# Side-chain swaps in an antibody against a bacterial 2Fe-2S protein

The surface covered by this antibody Fv consists mostly of strands and loops, with many acidic and polar side chains. It belongs to a bacterial 2Fe-2S iron-sulfur cluster binding domain-containing protein. All structures and outcomes here were computed, and none was measured in an assay.

Target sequence: MGTITFVSYDGESQDAEIDEGQSLMQIATSNGVAGIDGDCGGECACGTCHVILDKQWLSRTGEQSSEEEQMLDMTPEREQTSRLACQIKVTEDMDGMTVKLPEFQM

Starting Fv: VH: QVQLQQSAAELARPGASVKMSCKASGYDFTKSLMHWIKQRPGQGLEWIGYIIIKTGEAEYNQKFRDKTTLTADKSSSTAYMQLSSLTSEDSAVYYCARLFATEDKSAYWGQGTLVTVSA VL: QAVVTQESALTTSPGETVTLTCRSSTGAVADRYRANWVQEKPDHLFTGLIGGTTYRQPGVPARFSGSLIGDKAALTITGAQTEDEAIYFCALIYMFVAVFGGGTKLTVL

The two are predicted to dock like this:
């Protein structure tokens, strides 16, 4: 029942309902969020689901694996709060989370 | 048709607070961000921060973080900025603006709200 | 943290082409920023000219164009007119955060 809000690089907001058991990428693509491709099927092998979180949410979205870290290092728009959306399982605790999208995905 | 109508000029004493408004029309206010900018004579423009209207989350220039509070009322399509603990350094014109422009959207500025802080 | 630098003043003549530039202290504009150009005329009249580095706003005369030149964003006025005398600000925007330059006073004689 909770909601996550995606904000495009152009500053437009779009809501997605939380579906526990899904990844952040999955709820984004099922809601037609522009700026996340999601074509890698949730594997940590492509950088097409790069998102930027507000720092208050970084500690609440799980830890990065070394594989995610390596993929993010190849992302030209990487920030300190960057994550791969496919690596974040959504929970109702994430209600009200804002997720910012970079201008380009790999 | 996009309009950002700002509230009237404010005259305040040092130490007081003021809250100004920016009423938006002509676009989907709720799906947007609102930026705020300060202009002092001879100082150019300073970015204060933005608010994501949908969520109420705001990000501030570090210089203004302890000075300003950004809020919005989605039902009235109005963004607000409150300035606290006023000093003479806060005397300026303050603008709300939609700074992002694309092929489909134009940037727009409000007309400004003059704040004068005097003893 | 970034400092955005513009020429403080430029002078041109009607019919001439003039280019204003906007540089970031943190590196090339193209690497991370979108540039916005705004015109300020007397009585704090702000008009957005260029957004997204190259997108000319509706109603802005075609003589205004935005581009990248080397590490800088640029505003070019091709065939300047006397009404173009104004102050021109650049804002560099990255992930919704904006930093304004000091503005360029353009004089058209």
């Amino acid at each position: 029942m909770g909601t996550i809000t995606f904000v495009s690089y152009d500053g437009e907001s779009q809501d997605a309902e939380i579906d526990e058991g899904q990844s952040l990428m999955q709820i984004a693509t099922s809601n037609g969020v522009a700026g996340i491709d999601g074509d890698c099927g949730g594997e940590c092998a492509c950088g097409t689901c790069h998102v930027i979180l507000d720092k208050q949410w970084l500690s609440r979205t799980g830890e990065q694996s070394s594989e995610e870290e390596q993929m993010l290092d190849m992302t030209p728009e990487r920030e300190q709060t960057s994550r791969l959306a496919c690596q974040i399982k959504v929970t109702e605790d994430m209600d009200g989370m804002t997720v910012k999208l970079p201008e380009f995905q790999m | 048709q996009v309009q950002l109508q700002q509230s009237a000029a404010e005259l305040a004493r040092p130490g007081a607070s003021v809250k100004m408004s920016c009423k938006a029309s002509g676009y989907d206010f709720t799906k947007s961000l609102m930026h705020w900018i300060k202009q002092r004579p001879g100082q150019g423009l300073e970015w204060i921060g933005y608010i994501i209207i949908k969520t109420g989350e705001a990000e501030y220039n570090q210089k203004f973080r302890d000075k300003t509070t950004l809020t919005a009322d989605k039902s009235s399509s109005t963004a607000y900025m409150q300035l606290s603990s006023l000093t003479s350094e806060d005397s300026a014109v303050y603008y709300c603006a939609r700074l992002f422009a694309t092929e489909d959207k134009s940037a727009y500025w409000g007309q400004g709200t003059l704040v004068t802080v005097s003893a | 943290q970034a400092v955005v630098t513009q020429e403080s003043a430029l002078t041109t003549s009607p019919g001439e082409t003039v280019t204003l530039t906007c540089r970031s202290s943190t590196g090339a504009v193209a690497d991370r920023y979108r540039a916005n150009w705004v015109q300020e005329k007397p009585d704090h009249l702000f008009t957005g000219l260029i957004g997204g580095t190259t997108y000319r706003q509706p109603g802005v005369p075609a003589r205004f164009s935005g581009s990248l030149i080397g590490d800088k964003a640029a505003l070019t006025i091709t065939g300047a007119q006397t009404e173009d005398e104004a102050i021109y600000f650049c804002a560099l925007i990255y992930m919704f955060v904006a930093v304004f330059g000091g503005g360029t006073k353009l004089t058209v004689l």

Residues are numbered sequentially along each chain. Each mutant was built on and compared with the template, the best design up to that point.

## Heavy-chain L33Q

Following heavy-chain L33Q, the predicted complex was less stable. Both side chains lay against target G11 from CDR-H1. Glycine leaves its backbone exposed, and nonpolar leucine probably covered it more favorably than a polar amide.

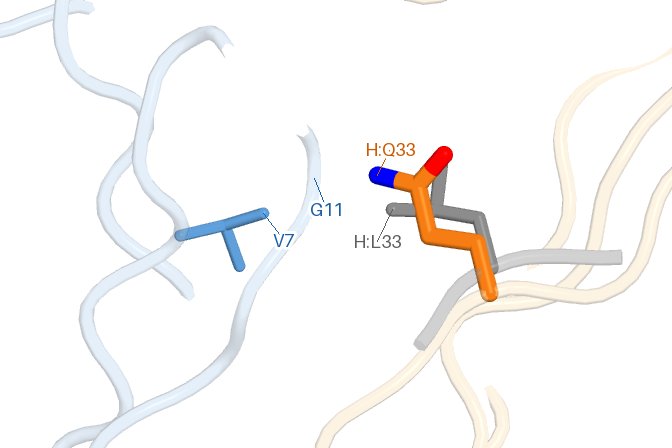
Heavy-chain L33Q near target V7 and G11, with the old side chain gray, the new one orange and target residues blue. Here and below, any dashes link polar atoms that lie close in one sampled model; only those that persist from model to model count as bonds in the text.

## Heavy-chain Y50F

Here heavy-chain Y50F lowered predicted binding. The CDR-H2 tyrosine had hydrogen-bonded to target K100, which phenylalanine only grazed, so the missing hydroxyl was the likely cause. Heavy-chain F100 also lost contact with target G11.

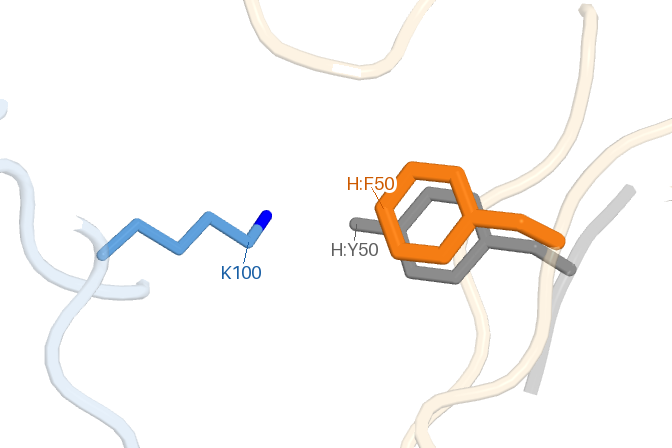
Heavy-chain Y50F beside target K100.

## Heavy-chain F100Y

Heavy-chain F100Y was judged neutral for predicted binding. This CDR-H3 ring shifted from target D10 and G11 to Y9 and D10. Heavy-chain K105 gained a salt bridge to target D10 while light-chain R34 left target Y9, and such changes may have canceled out.

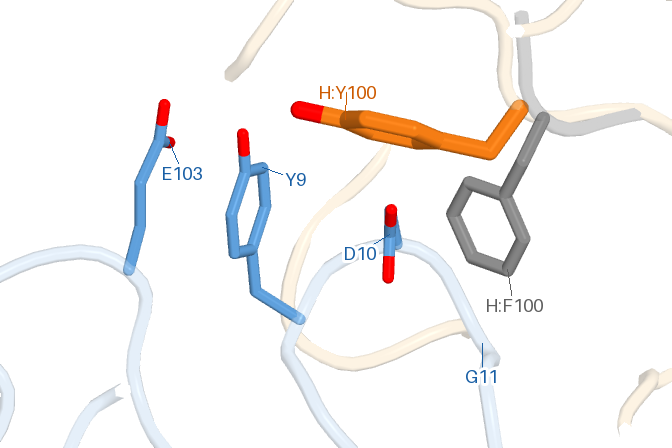
Heavy-chain F100Y with target Y9, D10, G11 and E103.

## Heavy-chain S32A and F100L, light-chain Y94F and F96M

Carrying heavy-chain S32A and F100L with light-chain Y94F and F96M, the mutant was predicted to bind worse than the template. In CDR-L3, F94 could not hydrogen-bond to target E79, and M96 kept target V7 and K100 but lost S8 and Y9. Heavy-chain L100 retained only target D10, while A32 remained marginal. No swap could be blamed individually.

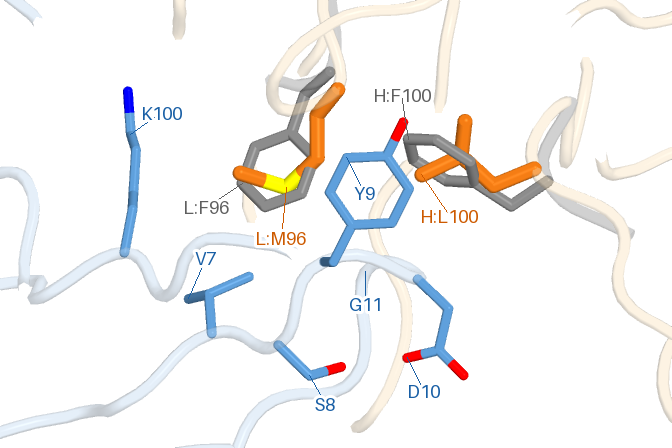
Light-chain F96M and heavy-chain F100L with target V7 through G11 and K100.

## Heavy-chain T102S, light-chain R34E, I93V and F96P

In this binder, heavy-chain T102S with light-chain R34E, I93V and F96P sharply reduced predicted binding. The mutant could not be placed reliably, so its contacts were unknown. Plausibly, R34E turned a salt bridge with target E103 into repulsion, and F96P removed a ring that had covered target V7, S8, Y9 and K100.

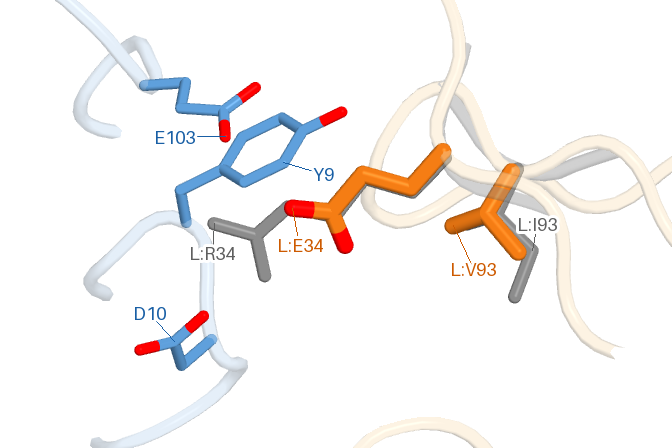
Light-chain R34E and I93V, overlaid on the template's pose, near target Y9, D10 and E103.

## Heavy-chain E103D

Following heavy-chain E103D, the modelled complex was equally stable. Neither CDR-H3 residue made lasting contact with the target, which probably explained why shortening the side chain mattered little.

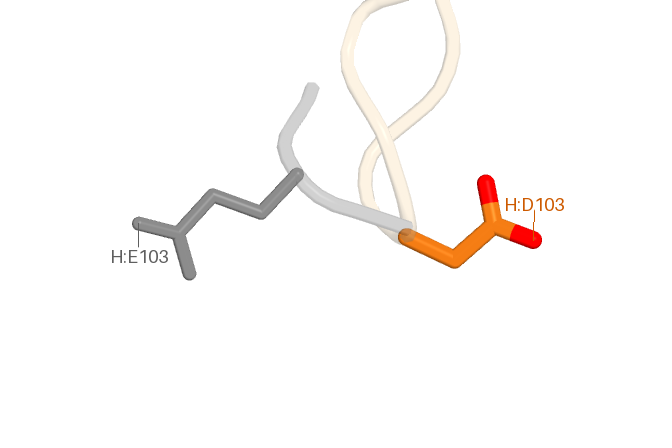
Heavy-chain E103D, with the template overlaid on the mutant's pose and no target residue close enough to draw.

## Heavy-chain K105Q

Here heavy-chain K105Q kept predicted binding steady. A salt bridge from CDR-H3 to target E12 became a hydrogen bond, suggesting that a neutral donor served this carboxylate about as well as a positive charge.

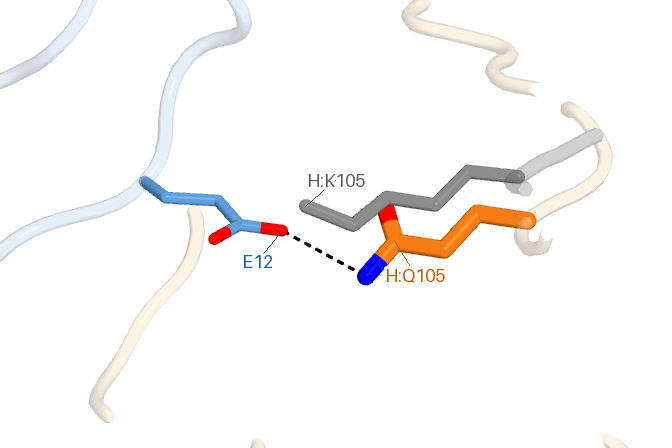
Heavy-chain K105Q beside target E12.

## Heavy-chain L33Y, K54Y, F100A and K105R

The computed verdict on heavy-chain L33Y, K54Y, F100A and K105R was strongly unfavorable. No dependable complex emerged. Tyrosine may have crowded target G11, K54Y removed the charge that had paired with target D15, and alanine offered little to cover target D10, but these remained untested explanations.

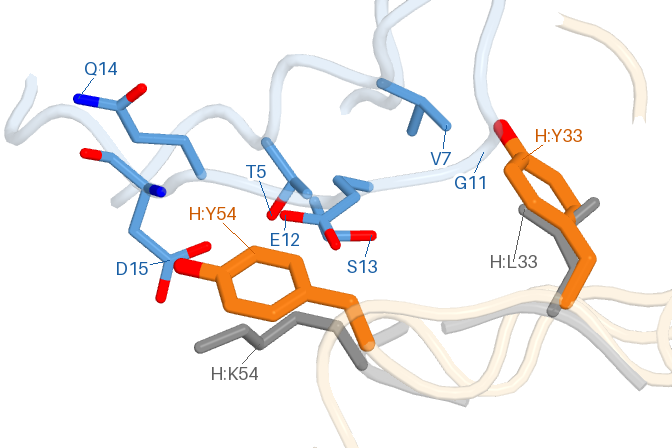
Heavy-chain K54Y and L33Y, overlaid on the template's pose, with target T5, V7 and G11 through D15.

## Heavy-chain K54H

Carrying heavy-chain K54H, the mutant was expected to bind like the template. Histidine preserved the CDR-H2 contacts with target T5, S13 and D15, replacing the salt bridge to D15 with a hydrogen bond. A polar partner apparently sufficed, although heavy-chain K105 also gained a salt bridge to target D10.

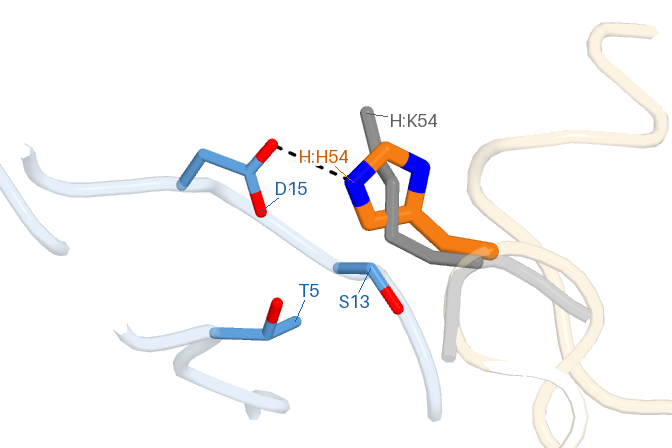
Heavy-chain K54H with target T5, S13 and D15.

## Heavy-chain T30S, E103D, D104S and S106T

In this binder, heavy-chain T30S, E103D, D104S and S106T did not appreciably alter predicted binding. None of these positions touched the target consistently, before or after. Light-chain R34 lost contact with target Y9 at no evident net cost.

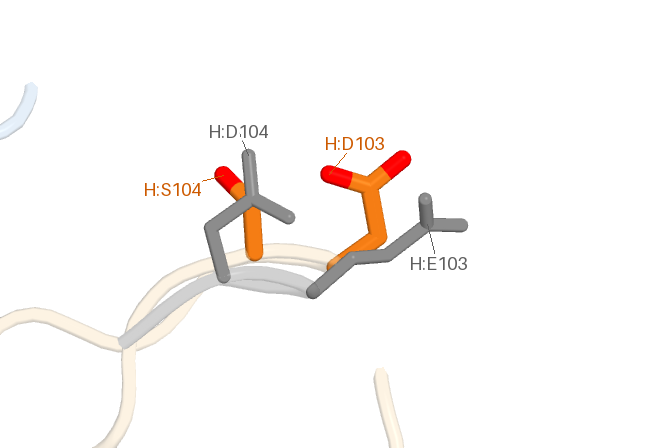
Heavy-chain D104S and E103D, with no target residue close enough to draw.

## Heavy-chain T55L

Following heavy-chain T55L, the computed complex was less stable. Threonine had rested against target T5 and hydrogen-bonded to T98. Leucine touched both but lacked a hydroxyl, and the extra nonpolar contact apparently did not repay the lost bond.

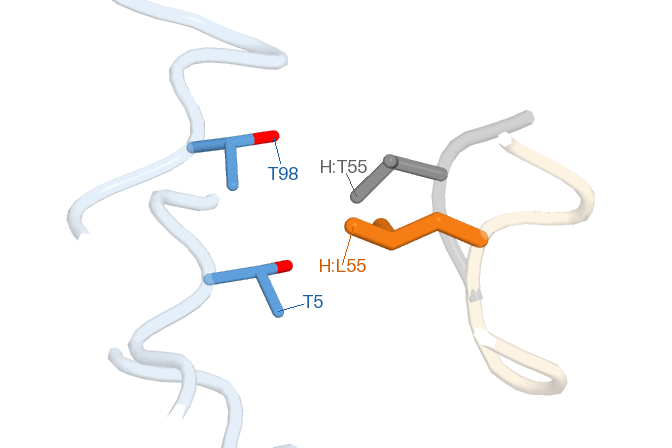
Heavy-chain T55L with target T5 and T98.

## Heavy-chain L33N and T102N, light-chain I93L and Y94T

Here heavy-chain L33N and T102N with light-chain I93L and Y94T greatly lowered predicted binding, leaving the binding geometry uncertain. L33N introduced an amide where the template met target G11, as L33Q had, and Y94T probably shortened the reach toward target E79. The swaps' separate effects were unresolved.

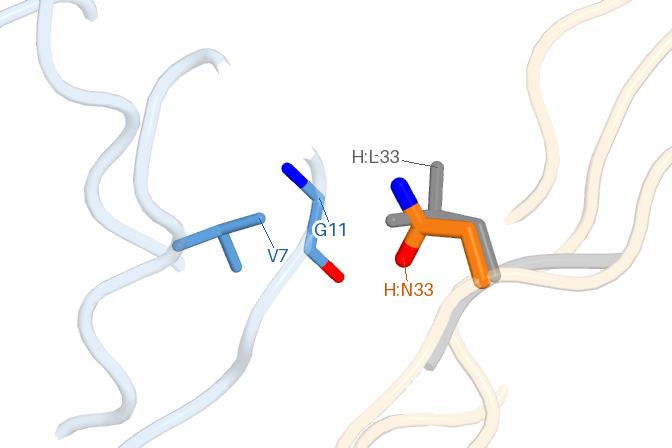
Heavy-chain L33N near target V7 and G11.

## Heavy-chain E57L

Heavy-chain E57L was judged favorable for predicted binding, and this mutant became the template. The CDR-H2 glutamate had hydrogen-bonded to target Q56 and T98 but sat close to the negative charge of target D54. Leucine gave up those bonds and nestled against D54 and T98, so relief of repulsion probably outweighed the loss. Elsewhere, heavy-chain T102 gained a hydrogen bond to target D10, while heavy-chain D104 came near that same acid.

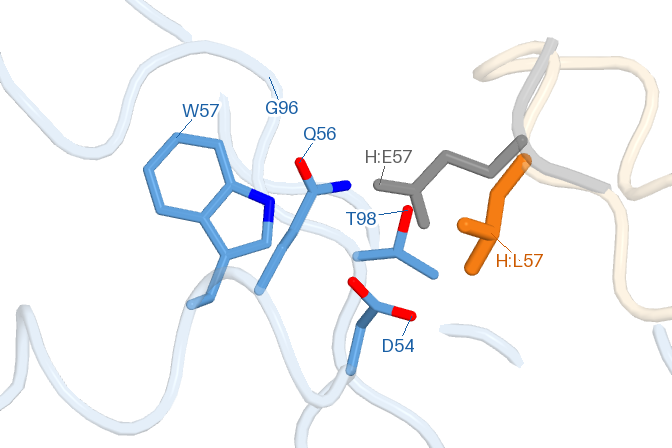
Heavy-chain E57L with target D54, Q56, W57, G96 and T98.

## Heavy-chain F100L

Carrying heavy-chain F100L, the mutant was predicted to bind better than the template and replaced it, with E57L retained. Both side chains contacted target D10, so the direct contact did not explain the gain. Rearrangement may have helped: heavy-chain D104 withdrew from target D10 and light-chain R34 regained target Y9, though the T102 hydrogen bond disappeared. The same swap had appeared in an earlier unfavorable combination, which showed how little a group reveals about one member.

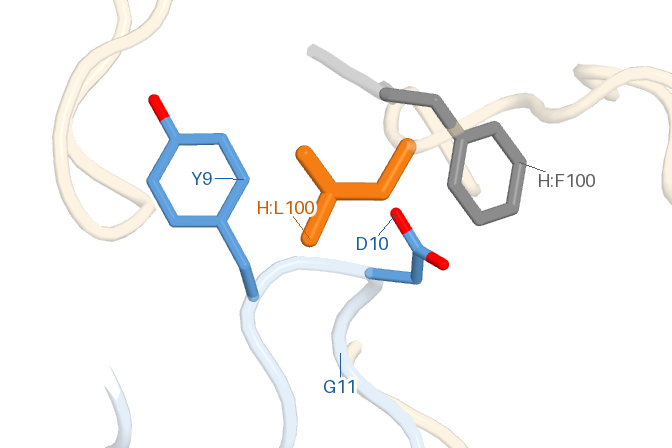
Heavy-chain F100L with target Y9, D10 and G11.

## Heavy-chain L57F, L100K and T102I, light-chain Y94L

In this binder, heavy-chain L57F, L100K and T102I with light-chain Y94L severely reduced predicted binding. No trustworthy arrangement was found. The swaps replaced both newly adopted leucines and removed the hydroxyl that had bonded to target E79, and any of these changes might have contributed.

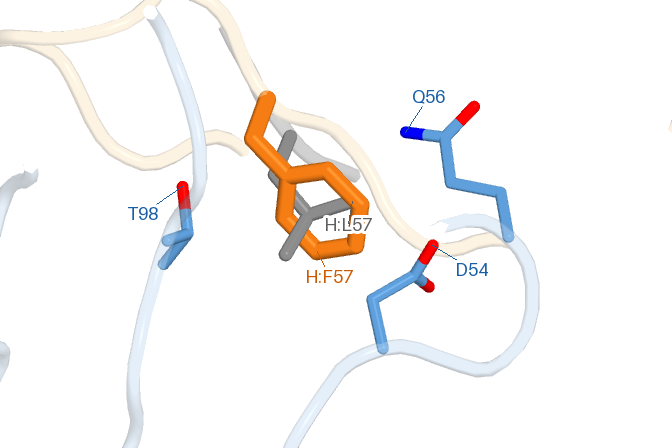
Heavy-chain L57F near target D54, Q56 and T98.

## Heavy-chain T30S, K31N, I52V and D104S

Following heavy-chain T30S, K31N, I52V and D104S, the predicted complex was more stable, and all these swaps entered the template. N31 kept the backbone-to-backbone hydrogen bond with target S13, V52 still met target V7, and both serines lacked steady contacts. Light-chain M95 gained a backbone hydrogen bond to target Y9, and light-chain Y94 added close contact with target E79. The fit may have improved across the interface, but no single swap could be credited.

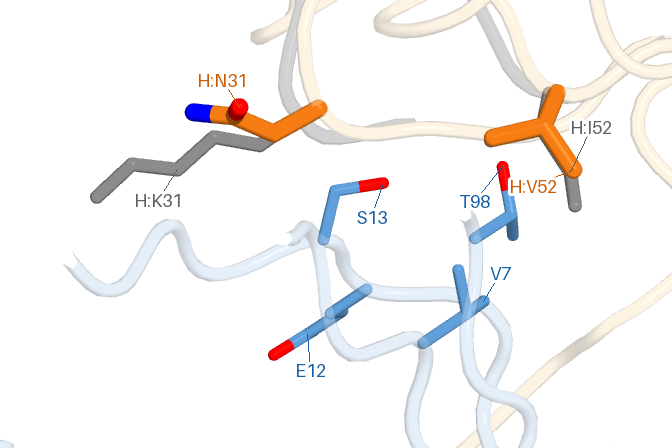
Heavy-chain K31N and I52V with target V7, E12, S13 and T98.

## Heavy-chain L57T and L100A, light-chain Y94R and M95L

Here heavy-chain L57T and L100A with light-chain Y94R and M95L lowered predicted binding substantially. Heavy-chain T57 hydrogen-bonded to target T98 but left D54, and A100 made no lasting contact. Light-chain R94 formed a salt bridge with target E79, while L95 kept target I52 but lost Y9 and K100. Light-chain R34 also lost a salt bridge to target D10. The new polar bonds apparently could not offset these losses.

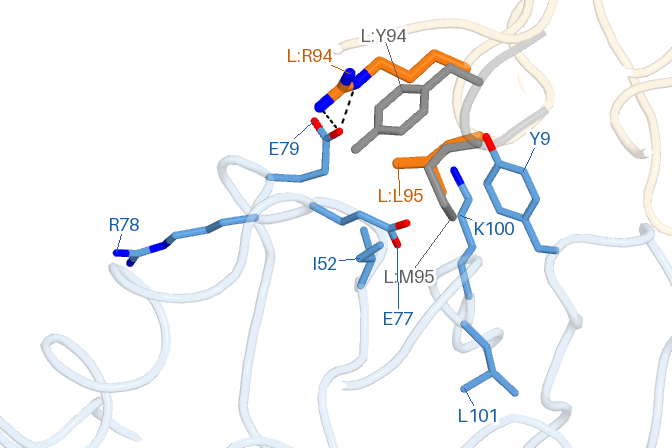
Light-chain M95L and Y94R with target Y9, I52, E77, R78, E79, K100 and L101.

## The final design

The best design carried heavy-chain T30S, K31N, I52V, E57L, F100L and D104S, with the light chain unchanged. It was predicted to bind far better than the starting Fv, through a confidently modelled interface.

Final Fv: VH: QVQLQQSAAELARPGASVKMSCKASGYDFSNSLMHWIKQRPGQGLEWIGYIVIKTGLAEYNQKFRDKTTLTADKSSSTAYMQLSSLTSEDSAVYYCARLLATESKSAYWGQGTLVTVSA VL: QAVVTQESALTTSPGETVTLTCRSSTGAVADRYRANWVQEKPDHLFTGLIGGTTYRQPGVPARFSGSLIGDKAALTITGAQTEDEAIYFCALIYMFVAVFGGGTKLTVL

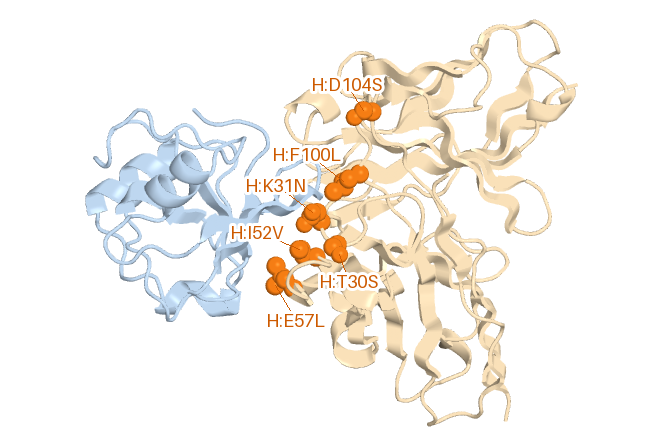
The final complex, with the target pale blue, the binder pale orange and side chains that differ from the start as orange spheres.

## What this target wants from a binder

The predictions favored leucine at heavy-chain 57 against target D54 and T98, at heavy-chain 100 against target D10, and at heavy-chain 33 over target G11. They favored hydroxyls at heavy-chain 50 and 55, although in the final model the heavy-chain polar partner of target K100 was E59 rather than Y50. Heavy-chain 54 and 105 accepted either lysine or the neutral donor tried opposite target D15 and E12, respectively.

The light chain supplied R34 for target D10 and E103, Y94 for target E79, and M95 and F96 for the patch around target Y9 and K100. These positions were changed only in groups that fared worse, so the case for keeping each was less direct.

The predictions argued against an acid beside target D54, an amide over target G11, and trading the hydroxyls at heavy-chain 50 or 55 for purely nonpolar contact.